# Side-chain preferences of a nanobody against a bacterial toxin-like protein

This site mixes hydrophobic side chains with polar and charged groups across strands, loops and a helix, so a binder must cover apolar surface without leaving buried polar atoms unpaired. The target is a bacterial protein, or one domain of it, with weak similarity to a toxin. All structures and binding effects described here are computed, not measured.

Target: MEFNWSDDKNNLLLELRNVCFEDVVTSISNGKLLNIEKNPSKNFDNQYCLVVEISHYVYVVPFIKDKDLFFLKTIFPSRKQTKKYLGG

Starting nanobody: QVQLVESGGGMVQPGGSLRLSCAASGFTSRKTVMHWVRRAPGKGPEWVSTINSGGDFTSYADSVEGRFTISRDNAKNTLYLQMNSLKPEDTALYYCAKLLFPGNRGGFDYWGQGTQVTVSS

Predicted complex (target, then binder):
Amino acid sequence: MEFNWSDDKNNLLLELRNVCFEDVVTSISNGKLLNIEKNPSKNFDNQYCLVVEISHYVYVVPFIKDKDLFFLKTIFPSRKQTKKYLGG
Amino acid sequence: QVQLVESGGGMVQPGGSLRLSCAASGFTSRKTVMHWVRRAPGKGPEWVSTINSGGDFTSYADSVEGRFTISRDNAKNTLYLQMNSLKPEDTALYYCAKLLFPGNRGGFDYWGQGTQVTVSS
């Protein structure tokens, strides 16, 4: 299983949201991949999202799978998923 | 403290089938994302398959898609890998894993004792 992303998107996420795809990878490596769930948003044609904990908050990471490659699209903080998985 | 115990390996002829099991204990929740990983002799670890906590998402390495099926029984805290149409290149030590280190932006690193699958005539 390999992860990749747009470097331009990653720089934008870091600038605007203080989070990057490396944070996602690090959290997965630390056992903080909480689940993989179907994306409820019709604005994303990717069907599934990684649900990850980063610094005690839960983020939703839509992705597209192409063979062995998981291409990460963006990173959203999620109050709903934080409440669901962390209770707060 | 997570303990994962793989079983079901053995020697089989090409074209044969095996079913691997992974018994999990010590999880605070038994419904986590789980993976199968294999290590062939002289090779690094290779991701095989992933299943989400509910079992509705499954994903496979290109080399095994169509031949292997990952499944889980959450009531028994058990993960399975059904391996059909086995080939000599499937010969490896197979591990179940909760932790996965992604390969192209980080390391791909996992072990336990595993269960040996040997495919030869």
């Amino acid at each position: 299983m390999e992860f990749n992303w747009s470097d331009d998107k990653n720089n934008l996420l870091l600038e605007l949201r203080n989070v990057c795809f490396e944070d996602v990878v690090t959290s997965i490596s630390n056992g903080k991949l909480l689940n993989i769930e179907k994306n409820p948003s019709k604005n994303f044609d990717n069907q599934y999202c990684l649900v990850v904990e980063i610094s005690h908050y839960v983020y939703v990471v839509p992705f597209i799978k192409d063979k062995d490659l998981f291409f990460l699209k963006t990173i959203f903080p999620s109050r709903k998923q934080t409440k669901k998985y962390l209770g707060g | 403290q997570v303990q994962l115990v793989e079983s079901g390996g053995g020697m089989v002829q090409p074209g044969g089938s095996l079913r691997l099991s992974c018994a999990a204990s010590g999880f605070t929740s038994r419904k986590t994302v789980m993976h199968w990983v294999r290590r062939a002799p002289g090779k690094g670890p290779e991701w095989v398959s992933t299943i989400n906590s509910g079992g509705d998402f499954t994903s496979y390495a290109d080399s095994v898609e169509g031949r292997f099926t990952i499944s889980r029984d959450n009531a028994k805290n058990t993960l399975y890998l059904q391996m059909n149409s086995l080939k000599p290149e499937d010969t490896a030590l197979y591990y179940c894993a909760k932790l996965l280190f992604p390969g192209n932006r980080g390391g791909f690193d996992y072990w336990g004792q595993g269960t040996q699958v040997t495919v030869s005539s």

Numbering is sequential along each chain, not by an antibody scheme. Mutations are in the binder, and each mutant is made from and compared with the current lead, initially the starting nanobody.

## 1. S53R

S53 in CDR2 hydrogen-bonds to target N35 through its backbone and side chain. For binding to the target, S53R is predicted to be neutral, and it is not kept. Arginine retains the backbone bond and lies against N35, which may offset the lost side-chain bond.

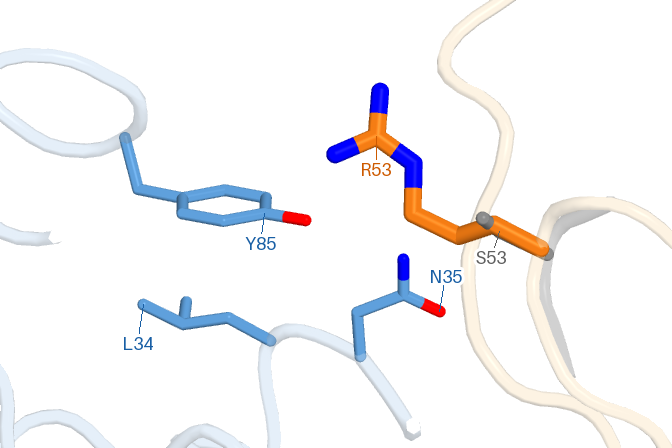
S53R, with the old side chain gray, the new one orange and target L34, N35 and Y85 blue. In every panel, a dashed line is a polar contact in that particular model; the text counts only contacts that most of the models share.

## 2. N52Y

N52 in CDR2 rests against target I36 and hydrogen-bonds to its backbone. In terms of predicted binding, N52Y is a large step backward from the current lead. No reliable pose emerges, possibly because tyrosine cannot reproduce the short amide's bond.

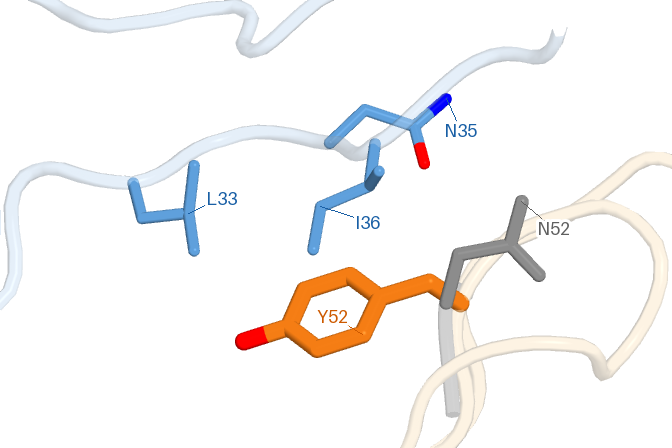
N52Y beside target L33, N35 and I36.

## 3. S59R/P102L

S59 in CDR2 touches target K65, and P102 in CDR3 touches target F3 and V25. In the model, S59R/P102L seems to hurt binding badly, leaving the pose uncertain. Charge repulsion near K65 or a loosened CDR3 could contribute, but the effects cannot be separated.

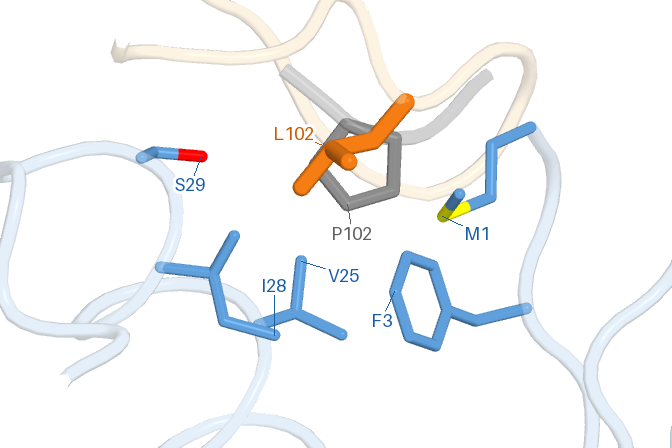
P102L with target M1, F3, V25, I28 and S29.

## 4. N52F

Phenylalanine replaces the asparagine bonded to the backbone of target I36. Predicted binding deteriorates sharply after N52F. The binder cannot be placed with confidence, plausibly because the ring adds bulk and cannot supply that bond.

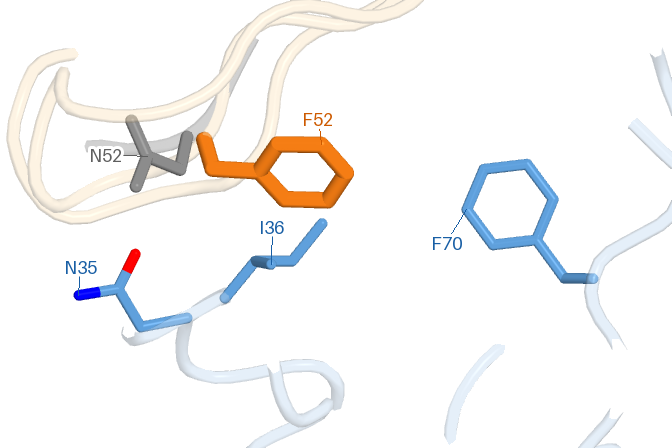
N52F laid onto the earlier pose, near target N35, I36 and F70.

## 5. S53V/F57S

S53 bonds to target N35, while F57, also in CDR2, covers target I36, Y48, F63 and F70. For binding to the target, S53V/F57S is predicted to be highly detrimental. No dependable pose results. Uncovering the hydrophobic patch is a likely cause, although neither mutation is tested alone.

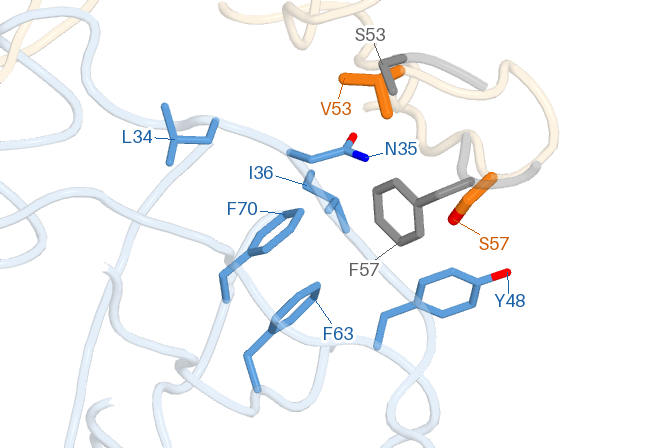
S53V/F57S laid onto the earlier pose, near target N35, I36, Y48, F63 and F70.

## 6. S29F

Binder S29, in CDR1, makes no persistent target contact. In terms of predicted binding, S29F is an improvement, and this mutant becomes the current lead.

F29 has no steady partner either, but CDR3 contacts shift. Binder P102 gains target S29, while binder G103 and N104 lose hydrogen bonds to target M1 and F3, and N104 leaves target E2. These changes do not explain the gain.

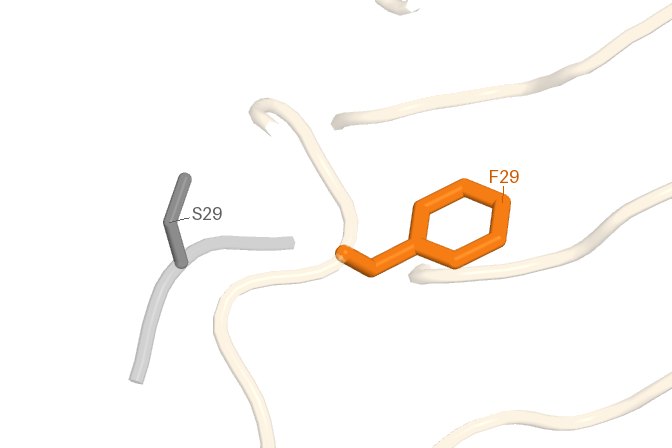
S29F, with the old binder laid onto the new pose and no target residue near enough to draw.

## 7. F101N

F101 in CDR3 leans on S29 in the target's helix. Computationally, F101N seems binding-neutral, so F101 stays. Asparagine makes the same contact, suggesting that it does not require a ring.

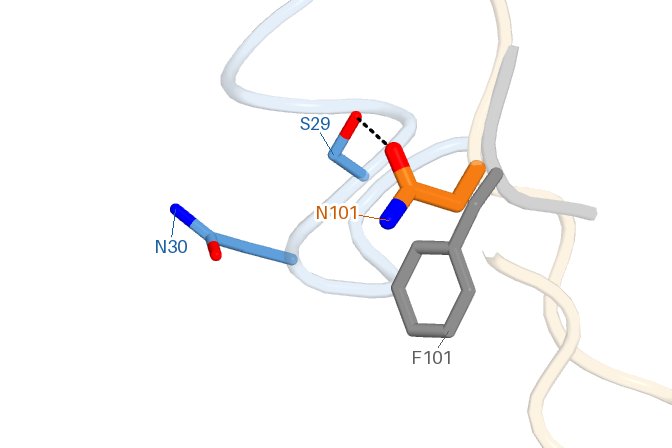
F101N beside target S29 and N30.

## 8. F57L

In the current lead, F57 sits against target I36, Y48 and F63. Modelled binding deteriorates greatly after F57L, and the pose is unresolved. Leucine is also hydrophobic, so the patch probably needs the ring's size or flat shape.

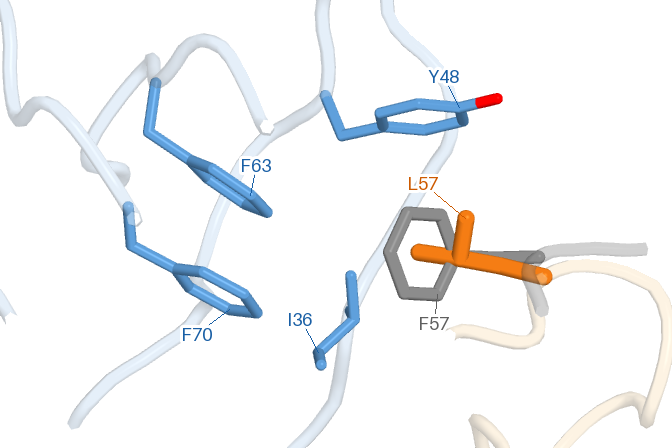
F57L with target I36, Y48, F63 and F70.

## 9. F57I

Isoleucine replaces the same ring over target I36, Y48 and F63. For binding to the target, F57I is computed to be strongly detrimental. I57 keeps I36 and Y48 but trades F63 for target E37 and K38, and binder D56 loses its hydrogen bonds to Y48. The branched side chain apparently fills the patch poorly and unsettles its neighbor.

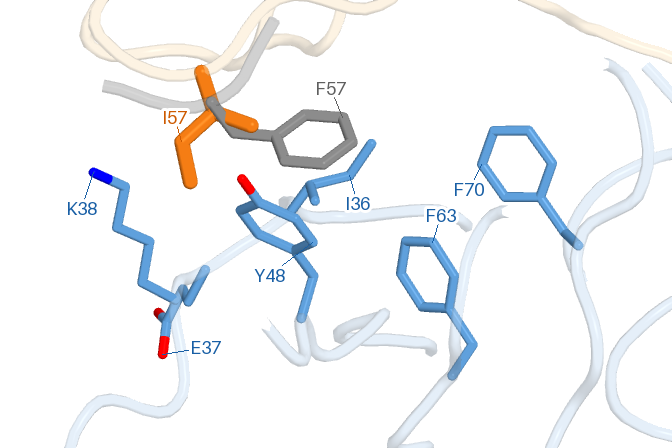
F57I with target I36, E37, K38, Y48 and F63.

## 10. S59H

S59 lies against target K65. In terms of expected binding, S59H falls far behind the current lead. Histidine adds target F70 and a bond to the target K67 backbone. However, binder W47 loses F70, binder Y60 loses its backbone bond to K65, and binder P102 leaves target S29. The ring may displace the adjacent framework.

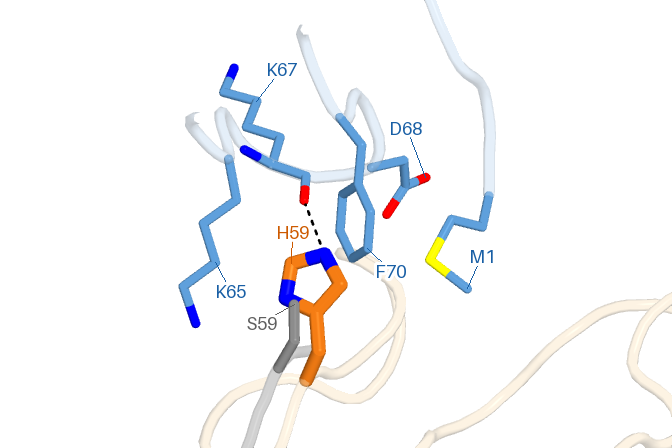
S59H among target M1, K65, K67, D68 and F70.

## 11. N52W

Tryptophan replaces the amide that meets target I36. By prediction, N52W seems to hurt binding severely. No trustworthy pose is found, consistent with a position that needs asparagine's compact hydrogen-bonding geometry.

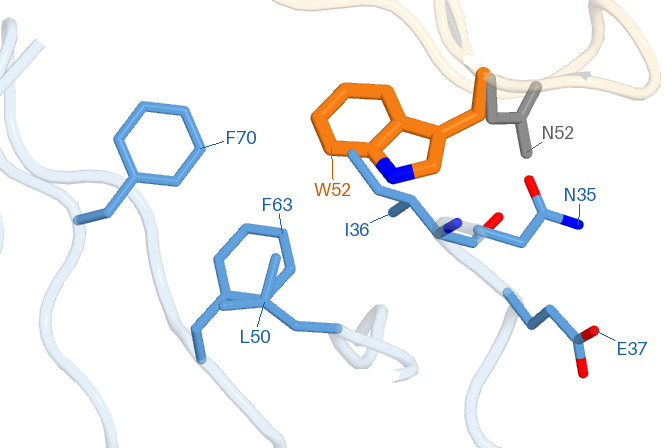
N52W laid onto the earlier pose, near target N35, I36, E37, F63 and F70.

## 12. F57I/F101I

F57 contacts target I36, Y48 and F63, and F101 contacts target S29. Computed binding deteriorates steeply after F57I/F101I. I57 again loses F63, binder D56 loses its bonds to Y48, and I101 has no lasting contact. F57I alone causes a large drop, so the effect of F101I remains unclear.

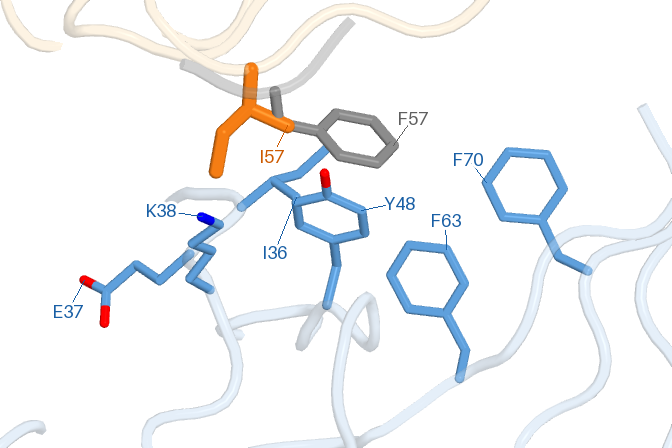
F57I in the double mutant, with target I36, E37, K38, Y48 and F63.

## 13. N52V

Valine replaces the similarly sized asparagine bonded to target I36. For binding to the target, N52V is predicted to be very detrimental. The pose is uncertain even without added bulk, which points to the missing amide as the shared problem at this position.

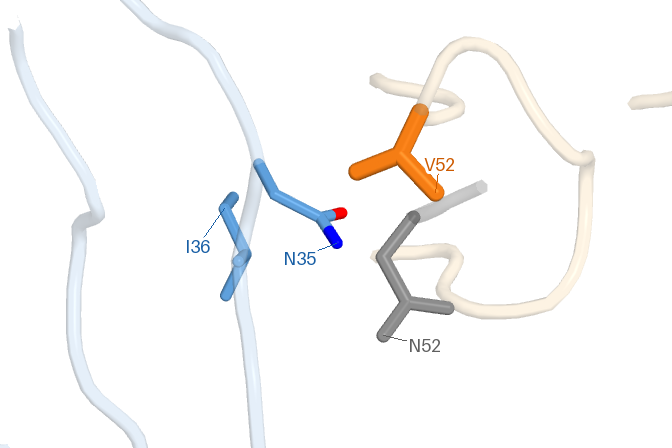
N52V beside target N35 and I36.

## 14. S59Y

Tyrosine replaces the serine touching target K65. In terms of modelled binding, S59Y is a major step backward. Y59 spreads over target K65, K67, D68 and F70 and bonds to the backbone from K67 to L69. Yet binder V33 loses target I36, and the framework contacts of W47 and Y60 vanish as with histidine. The new contacts seem not to repay those displaced.

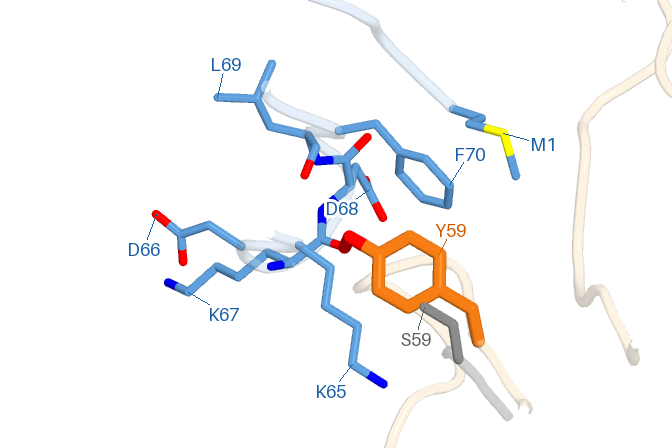
S59Y with target K65, K67, D68, L69 and F70.

## 15. G103I

G103 in CDR3 only grazes target M1. In the model, G103I seems to help binding, and it joins S29F in the current lead. I103 takes over the contact with target S29 from binder P102. It may cover the helix better, or make the loop less flexible than glycine does.

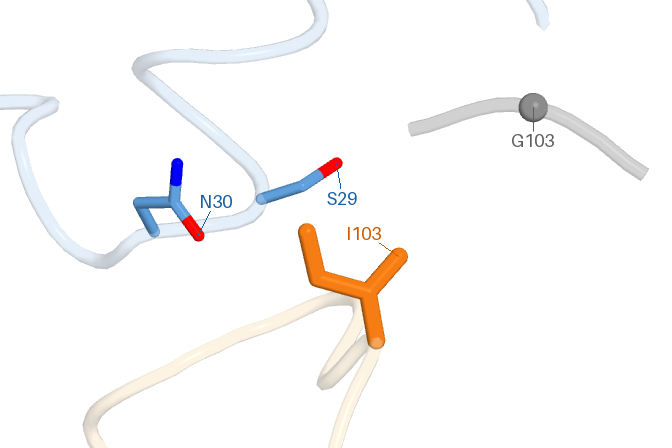
G103I near target S29 and N30, with the old binder laid onto the new pose.

## 16. F57I

With I103 present, F57 touches target I36, Y48, F63 and F70. Predicted binding deteriorates heavily after F57I. I57 picks up target E37 but misses F63 and F70. Binder D56 loses its bonds to Y48, and binder L99 leaves target S29. The preference for a ring appears to persist despite the altered CDR3.

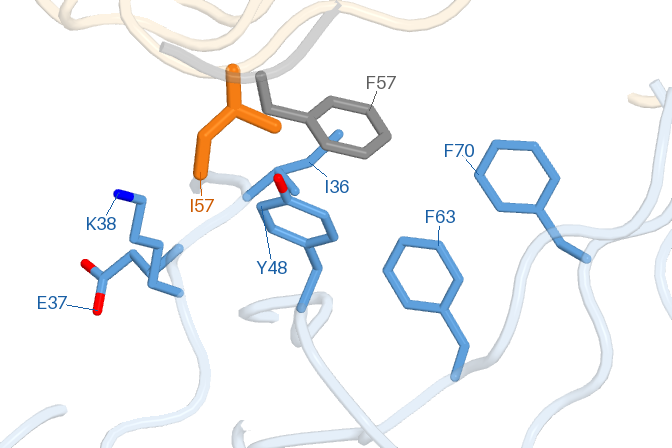
F57I with target I36, E37, Y48, F63 and F70.

## 17. S59T/L99I

S59 touches target K65, and L99 in CDR3 touches target S29. For binding to the target, S59T/L99I is predicted to be beneficial, and both mutations enter the current lead.

The old contacts remain, while T59 adds target F70, I99 adds target G31, and the backbone of binder F101 bonds to target S29. These modest shape changes may fill gaps without crowding, but neither can be credited alone.

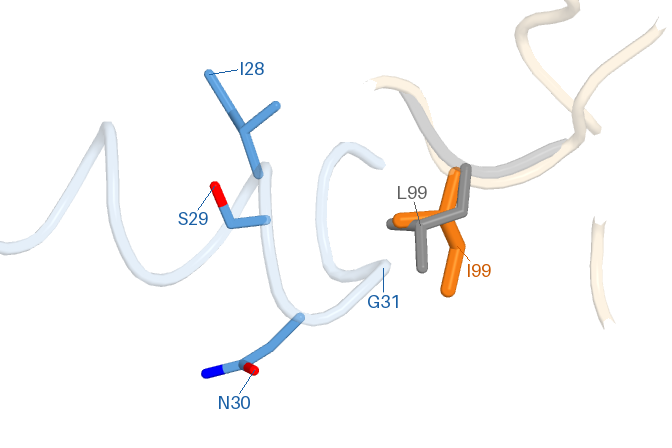
L99I with target I28, S29, N30 and G31.

## 18. N52L/I99Y

N52 bonds to target I36, and I99 rests on target S29 and G31. In terms of predicted binding, N52L/I99Y is a large setback, and it is not kept. No reliable pose is obtained. Loss of the amide could suffice, given the other N52 mutants, so I99Y cannot be judged.

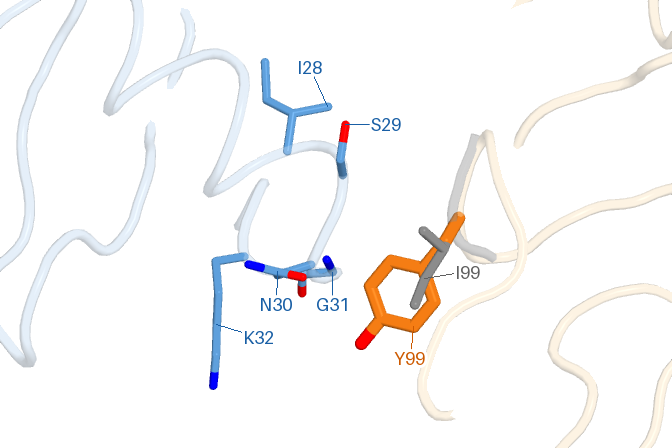
I99Y laid onto the earlier pose, near target I28 through K32.

## What the target favors

The best design is S29F/S59T/L99I/G103I, which has a confidently modelled interface and is predicted to bind far better than the start.

Final nanobody: QVQLVESGGGMVQPGGSLRLSCAASGFTFRKTVMHWVRRAPGKGPEWVSTINSGGDFTTYADSVEGRFTISRDNAKNTLYLQMNSLKPEDTALYYCAKILFPINRGGFDYWGQGTQVTVSS

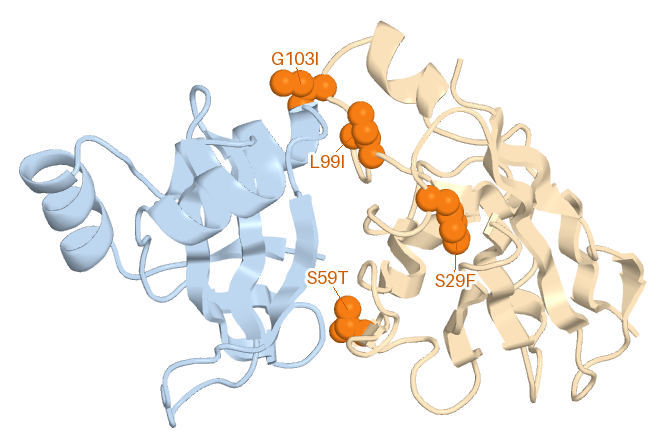
The final complex, with the target pale blue, the binder pale orange and side chains that differ from the start as orange spheres.

The predictions favor a CDR2 anchored on the target's strands, with asparagine at 52 bonded to the backbone of target I36 and phenylalanine at 57 over target I36, Y48 and F63. Position 53 accepts serine or arginine, both keeping the backbone bond to target N35. Position 59 suits a small serine or threonine, which leaves framework W47 on target F70 and framework Y60 bonded to target K65.

In CDR3, the predictions favor aliphatic side chains around target S29: isoleucine at 103 and, tested only alongside T59, at 99. Position 101 tolerates phenylalanine or asparagine. Phenylalanine at binder position 29 is favored for reasons the contacts do not reveal.

The changes to avoid are aromatic or aliphatic replacements for N52, removal of the ring at 57, and bulky residues at 59, even when they make new hydrogen bonds.